Target: stress responsive protein from Clostridia, possibly a single domain of it.

Target sequence: MLKHIVLYKLNEEGLKNLDKIKNNFLSMRGKIDGLLSVECGADVLKSERSFDFALVCEFENLESFKAYKTHPVHLPVKEYMHTVVESSKSCDFIE

Starting antibody Fv, with heavy (HC) and light (LC) chains each numbered sequentially: VH: EVQLVESGGNLVQPGGSLRLSCEVSGFTFDDFVMSWVRQAPGQGLEWLSIIISEKEKNYAESVKDRFTISRPDSKNTLYLQMNSLRAEDTGTYFCARKEFDLVTLRHVWGQGTTVTVSS VL: DIQMTQSPSSLSASVGDRVTITCQASQDIDIYLNWYQQKPGKAPKLLIYGAVALHTGVSSKFSGSGSGTHFTLTISSLQPEDIATYYCQQTYSFPYSFGGGTKVEIK

The two are predicted to dock like this:
Amino acid sequence: MLKHIVLYKLNEEGLKNLDKIKNNFLSMRGKIDGLLSVECGADVLKSERSFDFALVCEFENLESFKAYKTHPVHLPVKEYMHTVVESSKSCDFIE
Amino acid sequence: EVQLVESGGNLVQPGGSLRLSCEVSGFTFDDFVMSWVRQAPGQGLEWLSIIISEKEKNYAESVKDRFTISRPDSKNTLYLQMNSLRAEDTGTYFCARKEFDLVTLRHVWGQGTTVTVSS
Amino acid sequence: DIQMTQSPSSLSASVGDRVTITCQASQDIDIYLNWYQQKPGKAPKLLIYGAVALHTGVSSKFSGSGSGTHFTLTISSLQPEDIATYYCQQTYSFPYSFGGGTKVEIK
């Protein structure tokens, strides 16, 4: 099982549309083979070291994750995020 | 079913100014970005500018400081203010709109408006 | 700035031929690549986004592949209505540069 974690810093447009970003990610649930869970949300602490938004996904394996990256359900969501993200950091691990 | 119509293209002398408009109509998605792309006669496409919001804009170096993209509040109109026009600005100017709704992406173009810069 | 190099600049092929057009980026652009079709006197039309995703209403005769720096558009069976100039565009970072175009003709 692979866990995919992304932390986002958003531009002004993204900060204006946090609910939309959340709904976009959640709409992938049940539509992508090998995507086991999608969790996400806006940061609530807003400290100096905080990011603005987090995505946590679980995948069956590395092959499922690779297929997800170009999956037609995921690509429109990725395209939108690209317009509203200033920077991001990720960590991908198998437990 | 979203439609874009550009207008304002004209013949203008070098050093002149022109404002292009792009009117958006039909059923639209709330999340979108808009851009301007031009094409000189017989040449390829050249990306000029994008507006994500009134505070999130970007320009090609060739038009930076001369052109301004804007999208006033409460309007379905995109503008391109073009100042200090040069002969190399001659071409067809297209507006384009990329829209997002959940897992759906729509990308539409207008048919273009022609700008000629010549003395 | 990211330079997009398209090849070939023009080609002629027979009806029914499989046509391949390539686009090379001067740096890694991930999958942020679009393909457009432009017929003479018309506006461009998006065919492929995200290197591989078919835009709504576009025929499945078109397909895209690649990531990083090398990308390919394929037309599975060339027909007269496919006569056009094809452009790639990177959307990884500003300015969102286009390739120089590939003019496709029928022999």

All structures here are computed models, and the binding outcomes are predictions drawn from them rather than measurements.

## Design 1: HC I52V/LC T91S

HC I52 in CDR-H2 packs against target E13, and the backbone of LC T91 in CDR-L3 hydrogen-bonds to target H82. Trimming a carbon from each is predicted to be very harmful. No reliable complex emerges, so lost packing is only a guess.

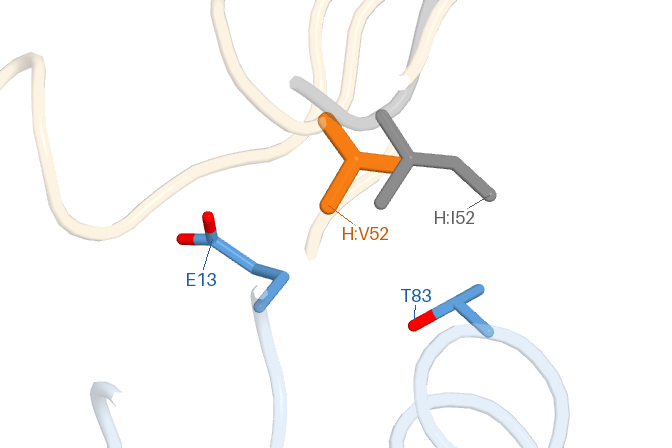
HC I52V near target E13 and T83, with the old side chain gray, the new one orange and target residues blue. Each close-up shows one of several predicted models, with close polar atoms joined by dashes; the text follows the consensus of the predictions, so the two can differ.

## Design 2: LC Y32L/Y92V

LC Y32 in CDR-L1 lies against target K78 and H82, while LC Y92 in CDR-L3 bonds to H82 through its backbone. The variant ranks far lower and has no dependable pose. Smaller aliphatic groups may be poor substitutes for flat rings here.

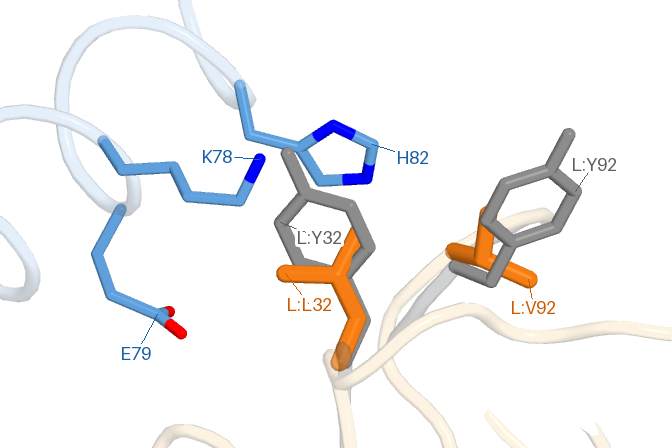
LC Y32L/Y92V laid onto the parent's pose, with target K78, E79 and H82.

## Design 3: HC D30E/D31N

In CDR-H1, HC D30 grazes target K20. HC D31 forms a salt bridge with K20, packs against it and target Y80, and sits near the like-charged target E13. The calculation strongly disfavors the pair. With the pose uncertain, neither mutation can be singled out.

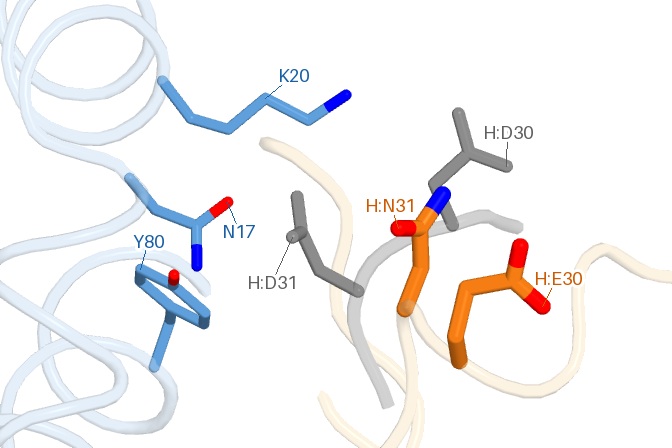
HC D30E/D31N superposed on the parent's pose, with target N17, K20 and Y80.

## Design 4: HC V33H/T104F

HC V33 in CDR-H1 rests on target T83, and HC T104 in CDR-H3 brushes target P76. Placing rings at both is computed to be highly unfavorable. Crowding is plausible, though there is no trustworthy pose to show it.

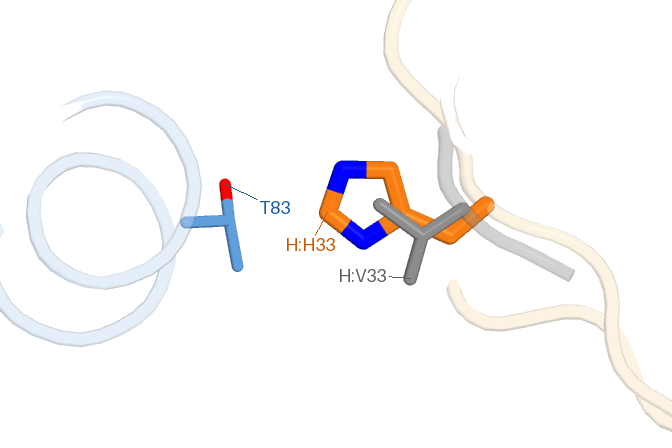
HC V33H beside target T83.

## Design 5: HC D31E/LC G50P

HC D31 pairs with target K20, and LC G50 in CDR-L2 lightly touches target L75 and E79. This design ranks lower. HC E31 gains a hydrogen bond to target N17 but loses the salt bridge and Y80 packing, while staying near E13. LC P50 packs on L75, which LC Y49 no longer does. The longer acid may fit poorly, or proline may distort its loop.

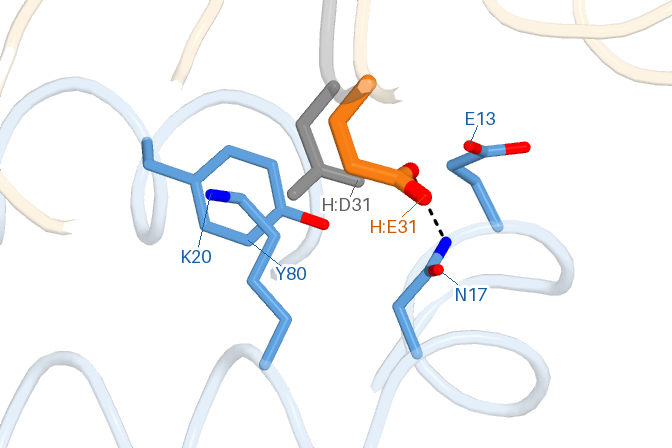
HC D31E among target E13, N17, K20 and Y80.

## Design 6: HC M34S/LC P95R

Neither HC M34 in CDR-H1 nor LC P95 in CDR-L3 touches the target consistently. The mutations are predicted to be helpful, and this design becomes the parent. The new residues make no steady contact either, so the effect is probably indirect. HC F100 gains packing on target T83 and HC V103 on target M28. HC E56 trades its contacts with the like-charged target E12 for a hydrogen bond to target N11, and HC I52 leaves E13.

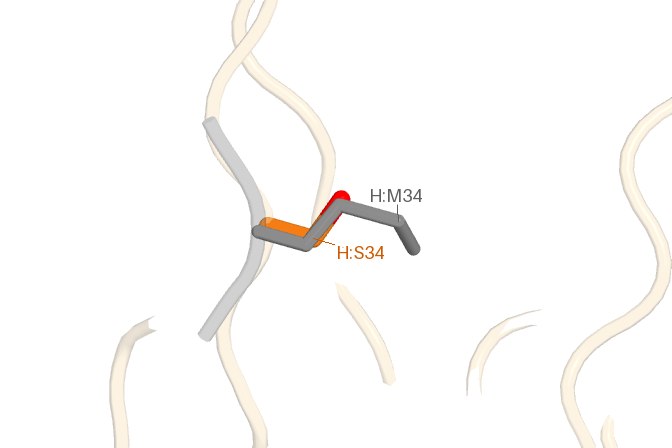
HC M34S, with no target residue close enough to draw.

## Design 7: HC F100Y/LC Y49Q

HC F100 in CDR-H3 packs against target E79, Y80 and T83. LC Y49, a framework residue, covers target L75, P76 and E79. The variant falls far below the parent in rank. HC Y100 keeps the packing but loses a backbone bond to target K20, and LC Q49 only skims E79. Removing the ring from that largely nonpolar patch is a likely cost, although the added HC hydroxyl may contribute.

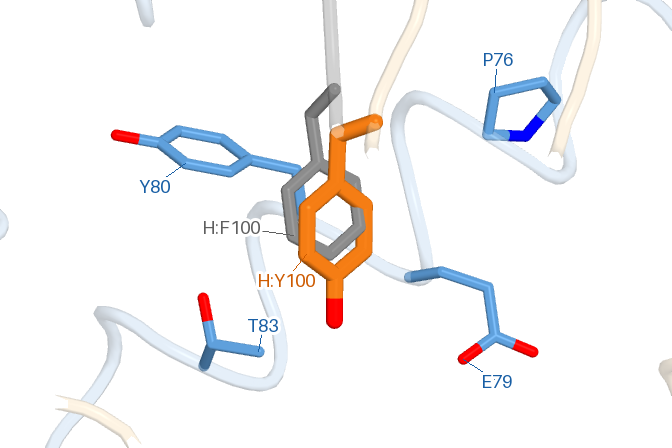
HC F100Y with target P76, E79, Y80 and T83.

## Design 8: LC Y49M/G50A

LC Y49 spans target L75, P76 and E79, with LC G50 just reaching L75 and E79. The change is computed to be unfavorable. LC A50 packs on L75, but LC M49 finds no steady contact, and HC L102 loses target N23 and N24. Hydrophobicity alone seems not to replace the ring.

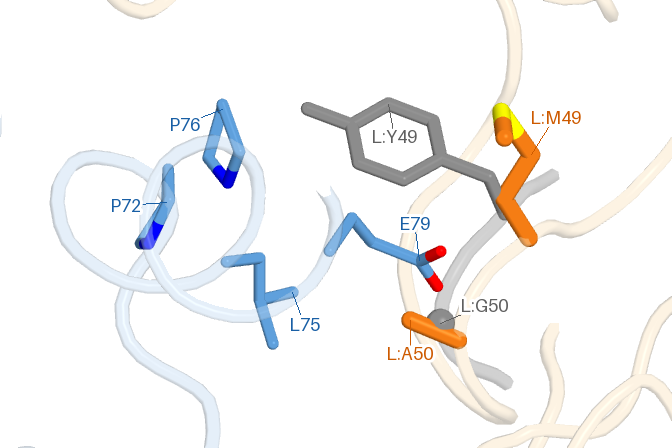
LC Y49M/G50A near target P72, L75, P76 and E79.

## Design 9: HC I52N/LC A53F

HC I52 now only grazes target T83, as LC A53 in CDR-L2 does target L75. These mutations are predicted to be severely harmful, leaving no credible pose. Such faint contacts do not explain the drop.

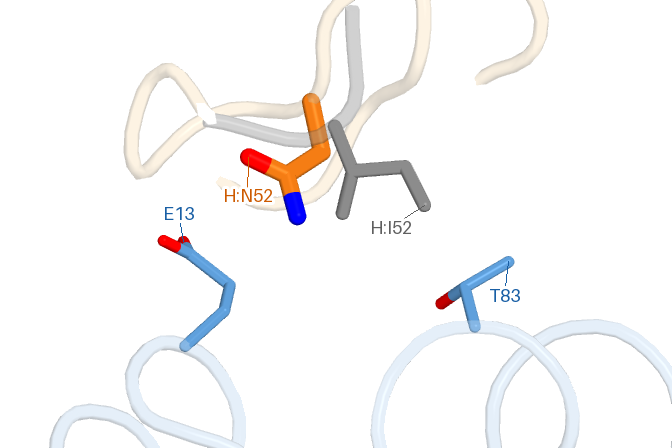
HC I52N laid onto the parent's pose, with target E13 and T83.

## Design 10: HC T104I/LC I31V

HC T104 is at the edge of target P76, and LC I31 in CDR-L1 packs against target K78. The pair is predicted to be harmless but brings no gain, so the parent stays. Both contacts persist, probably because the replacements keep a beta-branched shape.

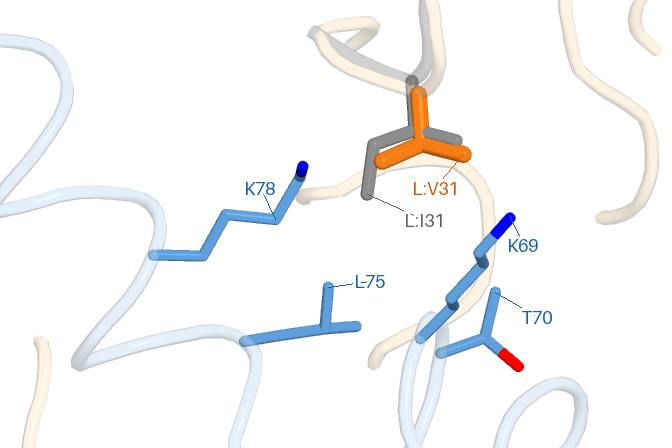
LC I31V with target K69, T70, L75 and K78.

## Design 11: HC L102H/LC Y92Q

HC L102 in CDR-H3 packs on target N23 and S27, with a backbone bond to N24. LC Y92 has its backbone bond to target H82. The variant ranks about level and is not kept. HC H102 loses N23 but retains S27. Both backbone bonds survive, which may explain the tolerance for different side chains.

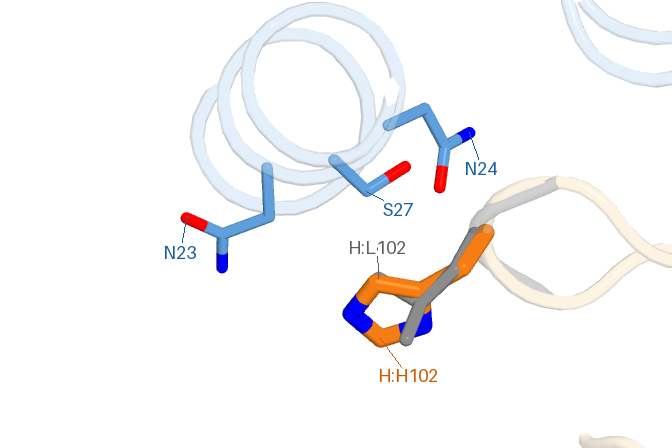
HC L102H with target N23, N24 and S27.

## Design 12: HC S53L/LC Y49H

HC S53 in CDR-H2 makes a glancing contact with target E13, and LC Y49 lies over target L75, P76 and E79. The calculation disfavors this design. HC L53 packs on E13, and LC H49 hydrogen-bonds to E79 but gives up the tyrosine's packing. One polar bond may not repay that lost surface.

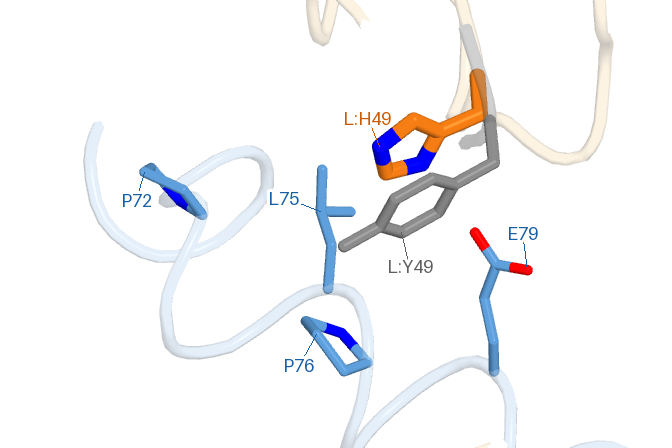
LC Y49H near target P72, L75, P76 and E79.

## Design 13: HC L102F/LC Y49Q

HC L102 contacts target N23, N24 and S27, while LC Y49 covers the L75 patch. The result ranks below the parent. HC F102 keeps the packing without the N24 bond. LC Q49 reaches L75 and bonds to E79 but misses P76, and LC T91 loses its bond to target H82. Every design replacing LC Y49 has fared worse, which implicates the tyrosine, though it never changes alone.

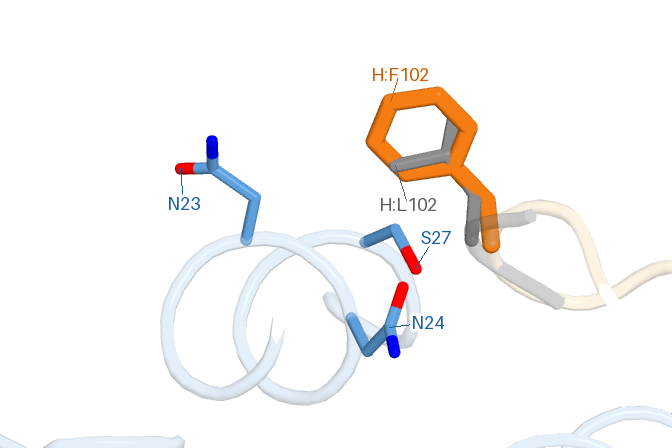
HC L102F with target N23, N24 and S27.

## Design 14: HC D31N/LC Y32F

HC D31 bridges to target K20 but lies near acidic E13, and LC Y32 packs on target K78 and H82. The pair is computed to be favorable and becomes the parent. HC N31 gives up the salt bridge and hydrogen-bonds to target N17 and Y80, still packing on Y80. LC F32 keeps its contacts and adds target E79.

Relieved repulsion and closer ring packing could each contribute. HC D31N also appears in design 3, so that drop may reflect HC D30E or the earlier parent.

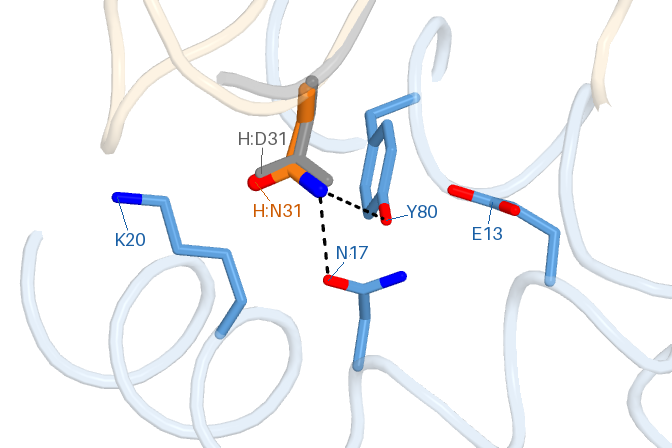
HC D31N among target E13, N17, K20 and Y80.

## Design 15: HC V33T/LC Y92F

HC V33 packs on target T83, and LC Y92 now packs on target H82 as well as bonding to it. The calculation finds little difference, and the parent is retained. These contacts all remain, presumably because threonine matches valine's shape and the tyrosine hydroxyl is dispensable.

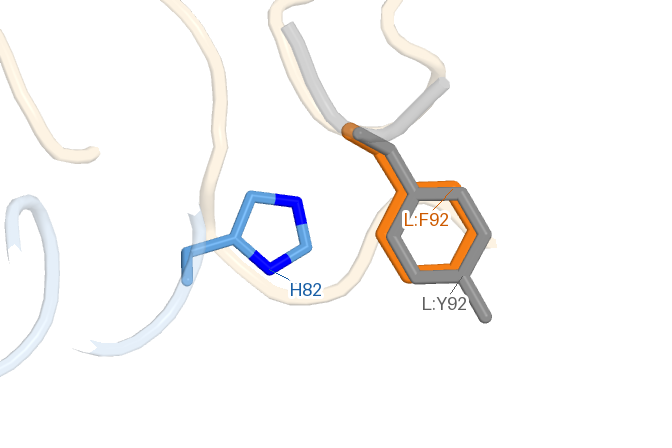
LC Y92F beside target H82.

## Design 16: HC S53M/D101S

HC S53 brushes target E13, and HC D101 in CDR-H3 forms a salt bridge with target K20. The mutations are predicted to be harmful. HC M53 packs on E13 and Y80, but HC S101 has no steady contact and HC N31 loses both hydrogen bonds. The missing charge may matter, as may bulk at HC 53 disturbing nearby polar contacts.

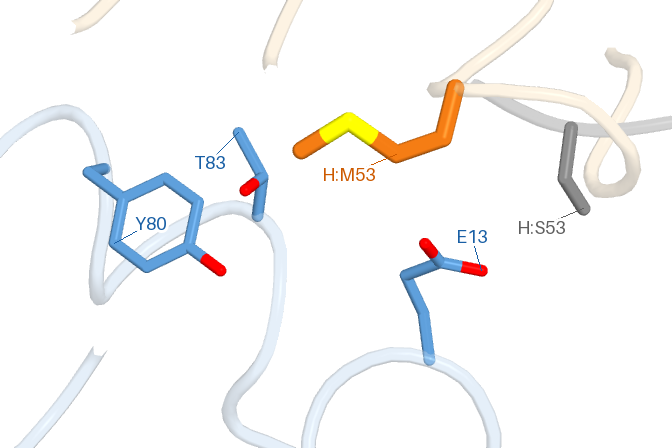
HC S53M with target E13, Y80 and T83, the parent laid onto the new pose.

## Design 17: HC K98T/T104I

In CDR-H3, HC K98 forms a salt bridge with target E79, and HC T104 skims target P76. This design ranks higher, and both mutations are kept. HC T98 makes no steady contact, HC I104 still only skims P76, and HC N31 loses its bond to Y80, so the contacts do not explain the gain. HC T104I was part of a neutral pair in design 10, which hints at HC K98T without isolating it.

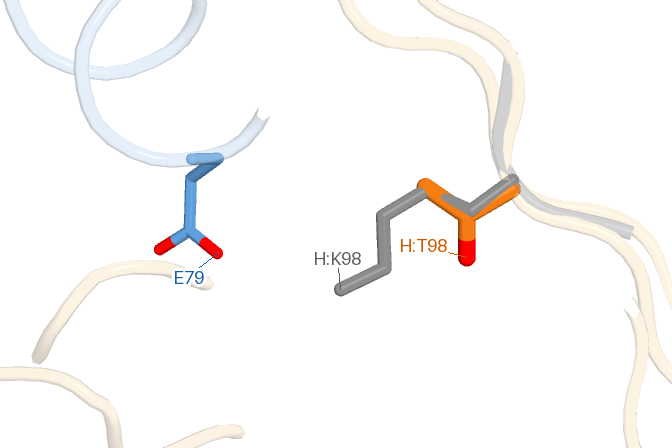
HC K98T near target E79.

## Final design and target preferences

Design 17 is the best overall and ranks far above the start, with a confidently predicted interface. It carries HC D31N/M34S/K98T/T104I and LC Y32F/P95R.

Final sequence: VH: EVQLVESGGNLVQPGGSLRLSCEVSGFTFDNFVSSWVRQAPGQGLEWLSIIISEKEKNYAESVKDRFTISRPDSKNTLYLQMNSLRAEDTGTYFCARTEFDLVILRHVWGQGTTVTVSS VL: DIQMTQSPSSLSASVGDRVTITCQASQDIDIFLNWYQQKPGKAPKLLIYGAVALHTGVSSKFSGSGSGTHFTLTISSLQPEDIATYYCQQTYSFRYSFGGGTKVEIK

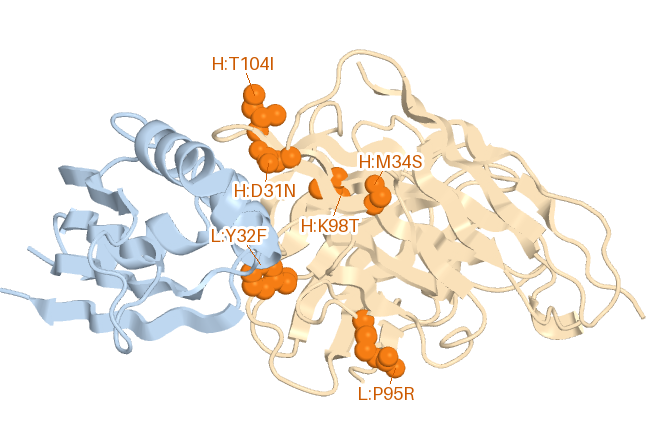
The final complex, with the target pale blue, the binder pale orange and side chains that differ from the start as orange spheres.

The predictions favor aromatic packing along the target helix running from L75 to T83. LC Y49 covers L75, P76 and E79, LC F32 meets K78, E79 and H82, and HC F100 meets E79, Y80 and T83. Aliphatic HC V103 adds packing on target S27, M28 and V73, and HC L105 on P76 and E79.

Among polar contacts, the favored design has a neutral amide at HC 31 facing target N17. Acids at HC 30 and LC 30 pair with target K20 and K78, and HC K55 pairs with target E12. A salt bridge to target E79 appears unnecessary. LC 92 bonds through its backbone and accepts glutamine or phenylalanine, while HC 33 suits a small branched residue.

The calculation disfavors designs that replace LC Y49 or HC I52, remove the ring at LC 32, enlarge HC 33 or HC 53, or lose the HC D101 charge. Each of these changes comes paired with another, so the individual cautions remain inferences.